Client: The target is the polyhydroxyalkanoic acid system protein from Burkholderiales.

Its sequence is: MTDIRITRSHGLPPEQARSAAQKMADRMVSEFDMKTQWNGDVLAFERSGVSGTLALRENEAQVEVKLDFLFKAFASTLEEKIARNMDKAFGIPA

The starting antibody Fv is: VH: EVQLVQSGAEVKKPGSSVKVSCKASGGNMKHVLISWVRQAPGQGLEWMGVINVNDGDANYAQKFQGRVTITADESTSTAYMELSSLRSEDTAVYYCARIVLLLEKLSAVFYWGQGTLVTVSS VL: NFMLTQPHSVSESPGKTVTISCTRSSGSIGLNYVQWYQQRPGSAPTTVIYDNSKRPSGVPDRFSGSIDSSSNSASLTISGLKTEDEADYYCQSYDDSVDRAVFGGGTKLTVL

A model of the two together, with the target as the first chain:
Amino acid sequence: MTDIRITRSHGLPPEQARSAAQKMADRMVSEFDMKTQWNGDVLAFERSGVSGTLALRENEAQVEVKLDFLFKAFASTLEEKIARNMDKAFGIPA
Amino acid sequence: EVQLVQSGAEVKKPGSSVKVSCKASGGNMKHVLISWVRQAPGQGLEWMGVINVNDGDANYAQKFQGRVTITADESTSTAYMELSSLRSEDTAVYYCARIVLLLEKLSAVFYWGQGTLVTVSS
Amino acid sequence: NFMLTQPHSVSESPGKTVTISCTRSSGSIGLNYVQWYQQRPGSAPTTVIYDNSKRPSGVPDRFSGSIDSSSNSASLTISGLKTEDEADYYCQSYDDSVDRAVFGGGTKLTVL
């Protein structure tokens, strides 16, 4: 069951989209103590209480996040933060 | 500053019920998640349940299902714990505790209320 | 469903170091973050460690937390013991399978 789902269209070439996702992954590791792993075009990330994926598609990036009960109460605020970081990383205008 | 203020001590007879309040203030008031934990004299902490004050969703420890009702009033940012069919072994200090999300670290920190002594005596 | 088991009591002299254990009965200790609370007599609990090893603002760095996968346990370590550290200490984690908090039984620390 997914608690957060964000889809964004982007105009980035595949290499640039991958680089943007990698920048997000590096921040997730350094700031949030997450572990990340690529499986093809899908970046998996997890830590205690928070897990999810960022899937890269042709002109689209999709984030799905599952939260344990501790974090479910904060889903709307977390979604907002993730969406802003995603827009920034993929160069999507505000 | 995050603060939790609980209602005052109560003395109750066996078979009655008690309703303890916990008013939250400070921090991000869009996210008020309150747990209830009791402590009988000389005993440890015993989790009773949790409520999201903002949507009213509650979850209960199995031991207390059927006797405890946890509710909330979002307009006053207050959670309530009602325990029915009181027995002498329900004599305890009842704490509320607020779970606060630190977004910078994606971490959850507990802040505790002052406690409410409920004495059940015949 | 799992339990967290702590020793009933520990004691140590001022200035020394004490470690309080918290053993998880089933599933990995690393699956869910562990918190530690200090409760002085007559007072509400206060958080001294969250997310296994982090200290809230105002908690001295002589308090540290860790987990150990080989013993399936968490530990609270207090170095440079002071008489004011005499308190009950509780570990706590979450059981995601039933969406609830689990508390250890508590440990009475005596500073002799």
């Amino acid at each position: 069951m997914t608690d957060i789902r964000i889809t964004r269209s982007h105009g980035l070439p595949p290499e640039q989209a991958r680089s943007a996702a990698q920048k997000m992954a590096d921040r997730m590791v350094s700031e949030f103590d997450m572990k990340t792993q690529w499986n093809g075009d899908v970046l998996a990330f997890e830590r205690s209480g928070v897990s999810g994926t960022l899937a890269l598609r042709e002109n689209e990036a999709q984030v799905e996040v599952k939260l344990d009960f501790l974090f479910k109460a904060f889903a709307s605020t977390l979604e907002e933060k993730i969406a802003r970081n995603m827009d920034k990383a993929f160069g999507i205008p505000a | 500053e995050v603060q939790l203020v609980q209602s005052g001590a109560e003395v109750k007879k066996p078979g009655s019920s008690v309703k303890v309040s916990c008013k939250a203030s400070g921090g991000n008031m869009k996210h008020v998640l309150i747990s209830w934990v009791r402590q009988a004299p000389g005993q440890g902490l015993e989790w009773m349940g949790v409520i999201n004050v903002n949507d009213g969703d509650a979850n209960y420890a199995q031991k207390f299902q059927g006797r405890v009702t946890i509710t909330a009033d979002e307009s006053t940012s207050t959670a309530y714990m009602e325990l029915s069919s009181l027995r002498s072994e329900d004599t305890a200090v009842y704490y509320c505790a607020r779970i606060v999300l630190l977004l910078e670290k994606l971490s959850a920190v507990f802040y505790w209320g002052q406690g409410t002594l409920v004495t059940v005596s015949s | 469903n799992f339990m967290l088991t702590q020793p009933h009591s520990v004691s140590e002299s001022p200035g020394k170091t004490v470690t309080i254990s918290c053993t998880r009965s089933s599933g990995s200790i690393g699956l869910n973050y562990v918190q530690w609370y200090q409760q002085r007599p007559g007072s509400a609990p206060t958080t001294v460690i969250y997310d296994n090893s982090k200290r809230p603002s105002g908690v001295p760095d002589r308090f540290s937390g860790s987990i150990d996968s080989s013993s399936n346990s968490a530990s609270l370590t207090i170095s440079g013991l002071k008489t004011e550290d005499e308190a009950d200490y509780y570990c706590q984690s979450y059981d995601d399978s039933v969406d609830r908090a689990v508390f250890g039984g508590g440990t009475k620390l005596t500073v002799l």

Consultant: All the structures and binding effects we discuss come from computation rather than measurement.

Client: With each chain numbered sequentially, what does VH L106D in CDR-H3 do?

Consultant: It is predicted to diminish binding sharply. The leucine rests against target F32, R47 and L78, and its backbone hydrogen-bonds to R47. The aspartate variant cannot be placed reliably, so its contacts are unknown, but a charge is probably costly in this largely hydrophobic site. The starting design remains the current lead.

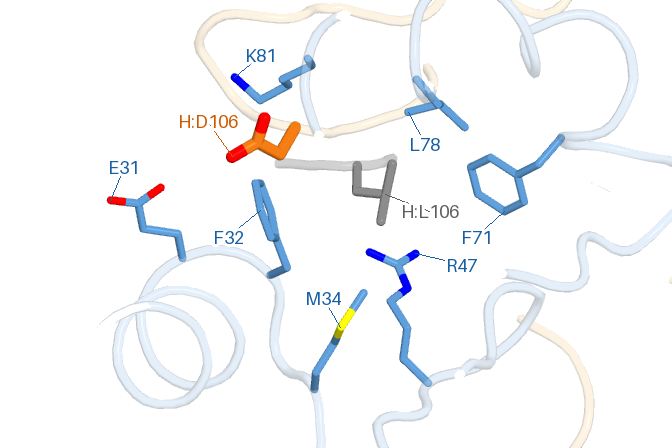
VH L106D laid onto the earlier pose near target F32, R47 and L78, with the old side chain gray, the new one orange and target residues blue. Only one of the repeated predictions is pictured each time, with dashes for its possible hydrogen bonds; the text counts only contacts that most of the models share.

Client: What about VL L31I in CDR-L1?

Consultant: Predicted affinity is about the same. Both isomers only graze target S48, so moving the branch has little to act on. Leucine stays.

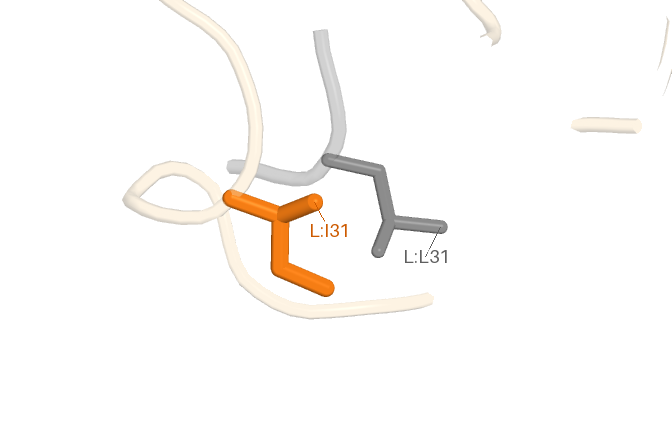
VL L31I, with no target residue near enough to be drawn.

Client: How do VH L103E and K105T fare together in CDR-H3?

Consultant: They are predicted to boost binding, and this variant becomes the current lead. Where leucine simply lies against target T77, glutamate hydrogen-bonds to it and also reaches target F74. VH position 105 keeps its backbone hydrogen bond to target R47, while VL Y33 loses its packing against that arginine. A carboxylate suits the hydroxyl of target T77, which may explain the gain, but neither substitution can be credited alone.

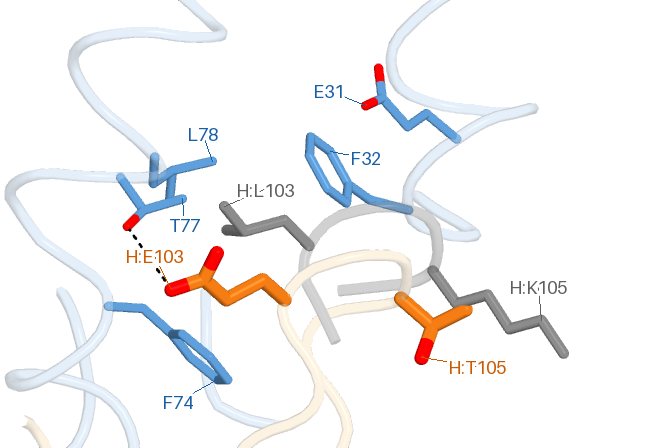
VH L103E and K105T with target E31, F32, F74, T77 and L78.

Client: And VH L101G, in the same loop?

Consultant: It is a poorer predicted binder than the current lead. Leucine sits against the ring of target F74, which glycine hardly reaches. Removing the side chain probably sacrifices hydrophobic contact and may loosen the loop, so leucine is kept.

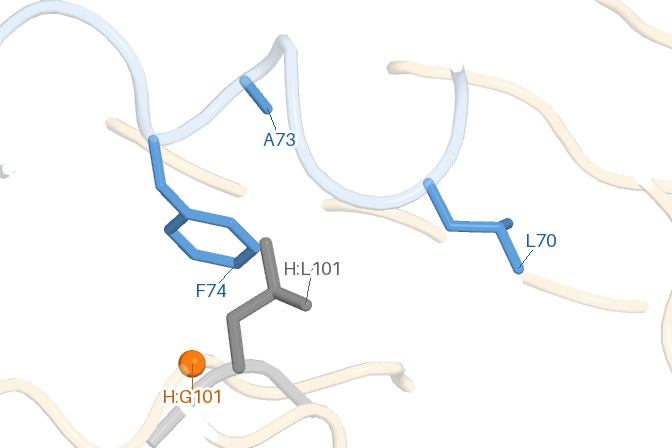
VH L101G beside target L70, A73 and F74.

Client: What happens with VH T105H?

Consultant: Predicted affinity is lower, so threonine stays. Histidine preserves the backbone hydrogen bond to target R47 and adds a bond to the backbone of target E31. The contacts do not explain the loss, and an extra hydrogen bond is no guarantee of a gain.

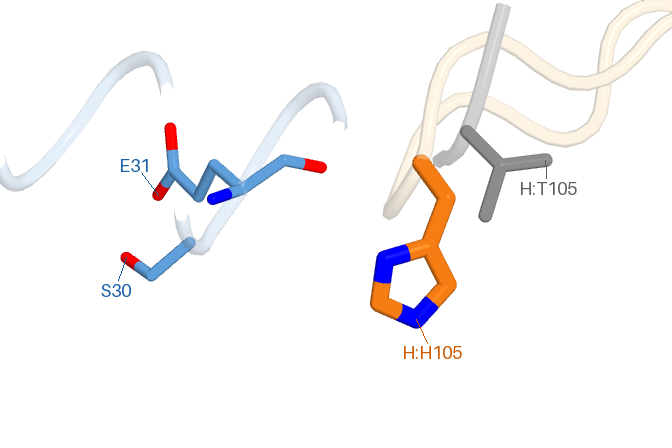
VH T105H near target S30 and E31.

Client: Suppose VH N59Q in CDR-H2 is combined with VH E103D in CDR-H3?

Consultant: The pair is predicted to diminish binding, and neither is kept. VH position 59 touches target F69 either way. At VH 103, aspartate gives up the packing against target F74 and the hydrogen bond to T77, merely brushing T77 and K81, although VH L33 gains contact with target L70. The shorter reach of aspartate is a plausible cause, but the pairing leaves that unproven.

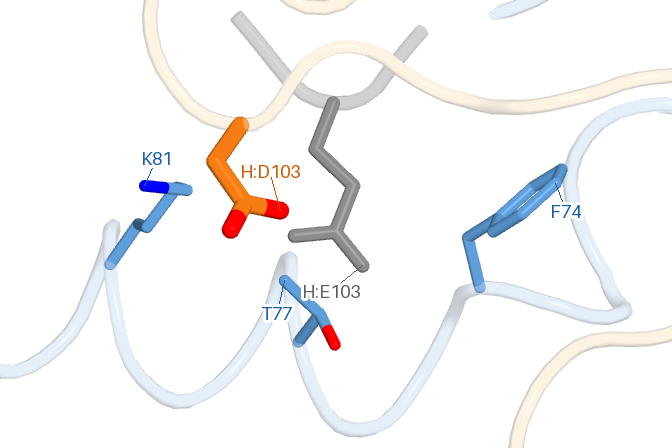
VH E103D with target F74, T77 and K81.

Client: How does VH T105Q compare?

Consultant: It is a poorer predicted binder and is set aside. The backbone bond to target R47 persists, and VH L101 even gains contact with target A73, so the contacts offer no clear reason. Since histidine also falls short, the compact, branched threonine may support the loop's shape better.

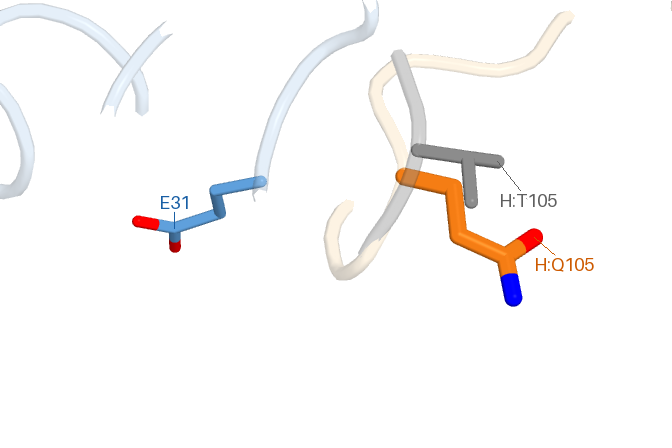
VH T105Q beside target E31.

Client: What does VL D99S do in CDR-L3?

Consultant: Predicted affinity is essentially unchanged, and the current lead stands. Serine keeps the contact with target F69 and removes a negative charge near target D68. Relieving that repulsion is apparently not enough by itself.

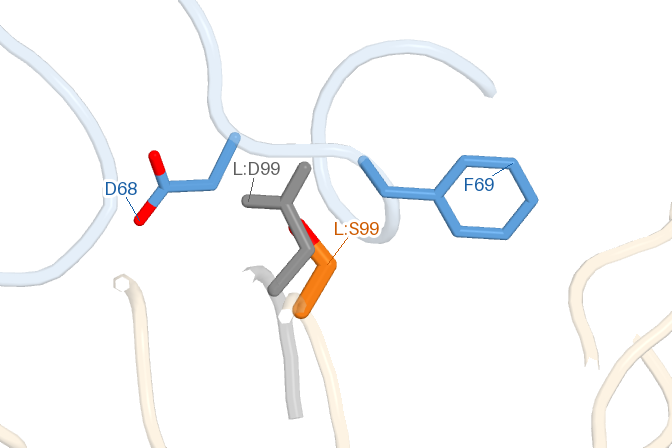
VL D99S near target D68 and F69.

Client: And VL L31R in CDR-L1 with VL D96F in CDR-L3?

Consultant: This is a comparable predicted binder, so neither is carried forward. Arginine, like leucine, only skims target S48. Phenylalanine removes a like charge beside target D68 and spreads across S48, G49, D68, L70 and F71. Meanwhile, target L70 gains contact with VH L33 and loses it with VL Y94. These changes may offset one another.

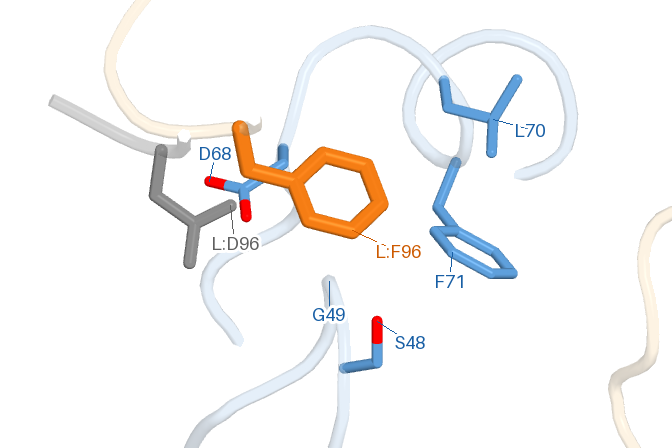
VL D96F with target S48, G49, D68, L70 and F71.

Client: What about VH L101V in CDR-H3 together with VL Y33L in CDR-L1?

Consultant: Predicted affinity is much lower, and both are dropped. Valine still meets target F74 and adds F71. VL Y33 hydrogen-bonds to target D33 and, through its backbone, to target S48; leucine lies against S48 and F71 but makes neither bond. Losing those polar links is a likely cause, though the smaller VH side chain may contribute.

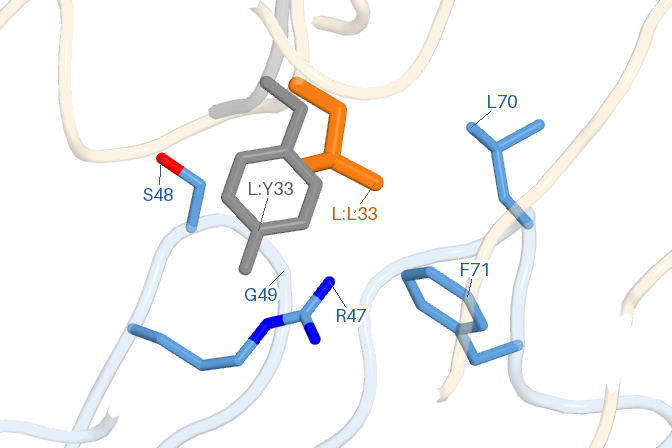
VL Y33L near target R47, S48 and F71, with the old binder laid onto the new pose.

Client: How does VL D99L fare in CDR-L3?

Consultant: It is predicted to boost binding and joins the current lead. Aspartate touches target F69 with its charge close to D68, whereas leucine settles against target L70. VL Y33 loses its backbone bond to target S48 in the process. Because serine also removes the charge without benefit, the gain probably depends on bringing a hydrophobic side chain to this nonpolar patch.

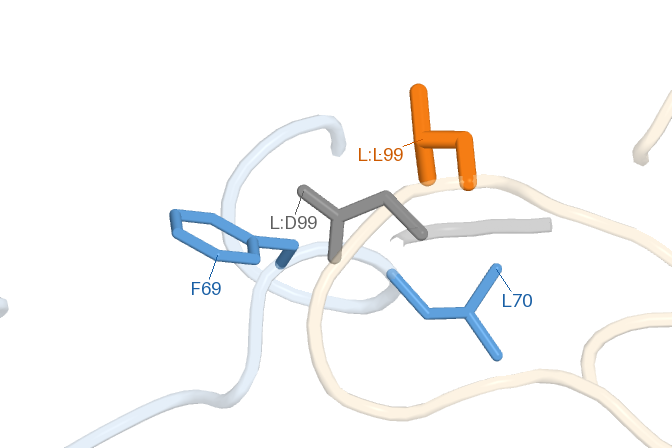
VL D99L beside target F69 and L70, with the old binder laid onto the new pose.

Client: What is the effect of VH K30R in CDR-H1?

Consultant: Predicted binding holds level. Either residue forms a salt bridge with target E80, so the two positive side chains seem interchangeable here. Lysine remains.

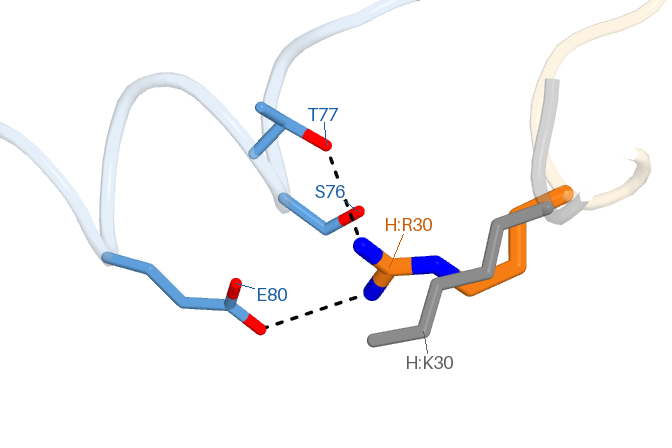
VH K30R with target S76, T77 and E80.

Client: And VL V98M in CDR-L3?

Consultant: Predicted affinity hardly moves, so valine stays. In this comparison valine just brushes target F69, while methionine lies against target D68, L70 and F71, and VL S97 gains contact with D68. The contacts do not reveal why the broader coverage brings no benefit.

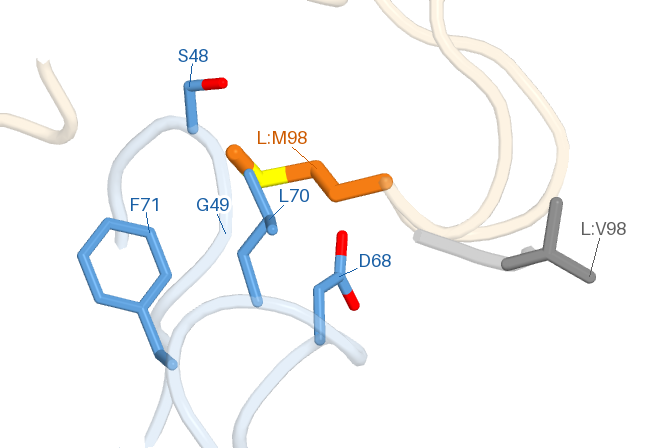
VL V98M near target D68, L70 and F71, with the old binder laid onto the new pose.

Client: What does VH A108L do in CDR-H3?

Consultant: It gives a better predicted binder, which becomes the current lead. Alanine touches only target L70, while leucine reaches both L70 and F71. The larger nonpolar side chain probably fills spare room against these hydrophobic helix residues.

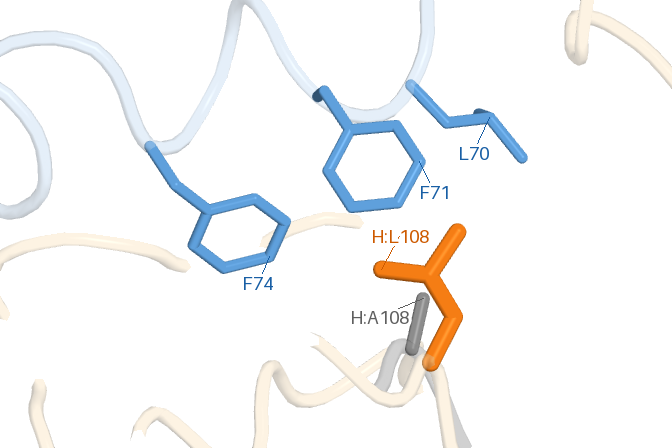
VH A108L beside target L70, F71 and F74.

Client: How about VH H31W in CDR-H1 with VL Y33S in CDR-L1?

Consultant: They are predicted to diminish binding greatly, and neither is retained. Tryptophan keeps histidine's contact with target F74 and hydrogen bond to T77, but loses the packing against T77 and the bond to the A73 backbone. Serine loses tyrosine's bond to target D33 and its contact with R47, scarcely reaching S48. VL D51 also ends up near the like charge of target D33. Both variants that replace VL Y33 fare badly, which suggests it matters, though neither isolates it.

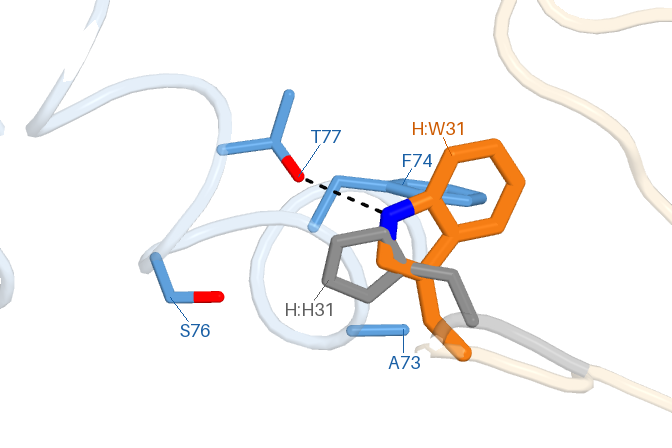
VH H31W with target A73, F74, S76 and T77.

Client: What happens with VH L106F in CDR-H3?

Consultant: It is a similar predicted binder, and leucine is kept. Phenylalanine holds the contact with target F32 and the backbone bond to R47, trading packing against R47 for M34, L78 and K81. Elsewhere, VH V50 loses touch with target F69. Set beside the aspartate result, this suggests the site needs hydrophobic bulk but tolerates different shapes.

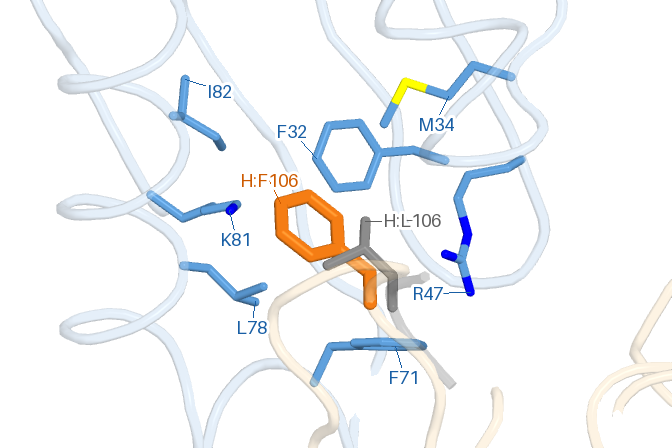
VH L106F among target F32, M34, R47, L78 and K81.

Client: And VL Y94L in CDR-L3?

Consultant: Predicted affinity stays much the same. Both side chains rest against target L70, so a nonpolar surface seems sufficient without the ring or hydroxyl. VL D96 and L99 pick up contacts with target D68 and L70, respectively, to no evident advantage. Tyrosine stays.

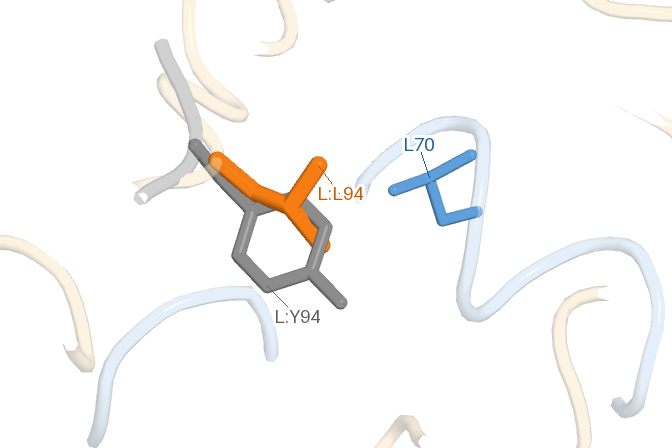
VL Y94L beside target L70.

Client: What does VL N32T do in CDR-L1?

Consultant: It leaves predicted binding about where it is. Asparagine hydrogen-bonds to target S48, which threonine only grazes. That bond seems to add little, perhaps because water can replace it. The current lead keeps asparagine.

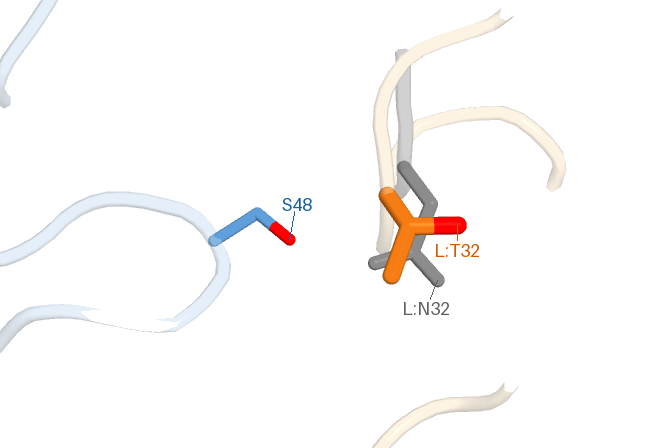
VL N32T near target S48.

Client: Which design comes out best overall?

Consultant: The one carrying VH L103E, K105T and A108L with VL D99L. It is a far better predicted binder than the start, and its interface is modelled with confidence.

Its sequence is: VH: EVQLVQSGAEVKKPGSSVKVSCKASGGNMKHVLISWVRQAPGQGLEWMGVINVNDGDANYAQKFQGRVTITADESTSTAYMELSSLRSEDTAVYYCARIVLLEETLSLVFYWGQGTLVTVSS VL: NFMLTQPHSVSESPGKTVTISCTRSSGSIGLNYVQWYQQRPGSAPTTVIYDNSKRPSGVPDRFSGSIDSSSNSASLTISGLKTEDEADYYCQSYDDSVLRAVFGGGTKLTVL

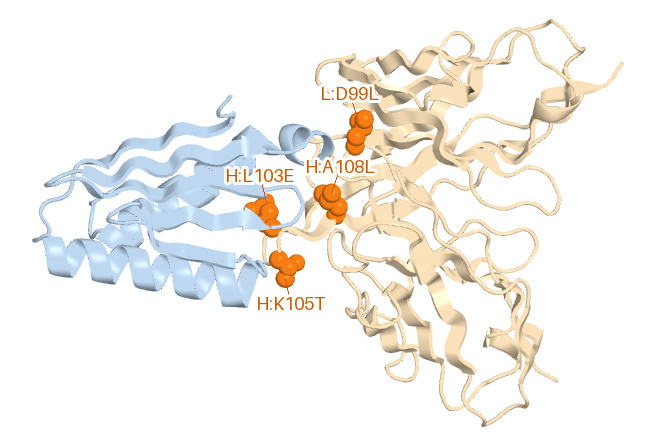
The whole final complex, with the target pale blue, the binder pale orange and side chains that differ from the start as orange spheres.

Client: So what does this target want from a binder?

Consultant: The predictions favor hydrophobic side chains against the helical patch of target F69, L70, F71, F74 and L78. Leucine serves well at VH 101, VH 108 and VL 99, although the last shifts between target L70 and F69 from model to model. VH 106 calls for a bulky nonpolar residue, leucine or phenylalanine, against target F32.

Around that core, they favor keeping polar partners: VH H31 for target A73 and T77, VL Y33 for target D33, and glutamate at VH 103 to reach target T77. The evidence for those comes from paired substitutions, and in the final model VH E103 touches T77 without the hydrogen bond. The backbones of VH 105 and 106 hold target R47, with threonine preferred over histidine or glutamine at 105.

They argue against aspartate at VH 106 and glycine at VH 101 and, less certainly, against shortening VH E103 or replacing VL Y33. Extra contacts alone, as at VL 96 and 98, need not raise predicted affinity.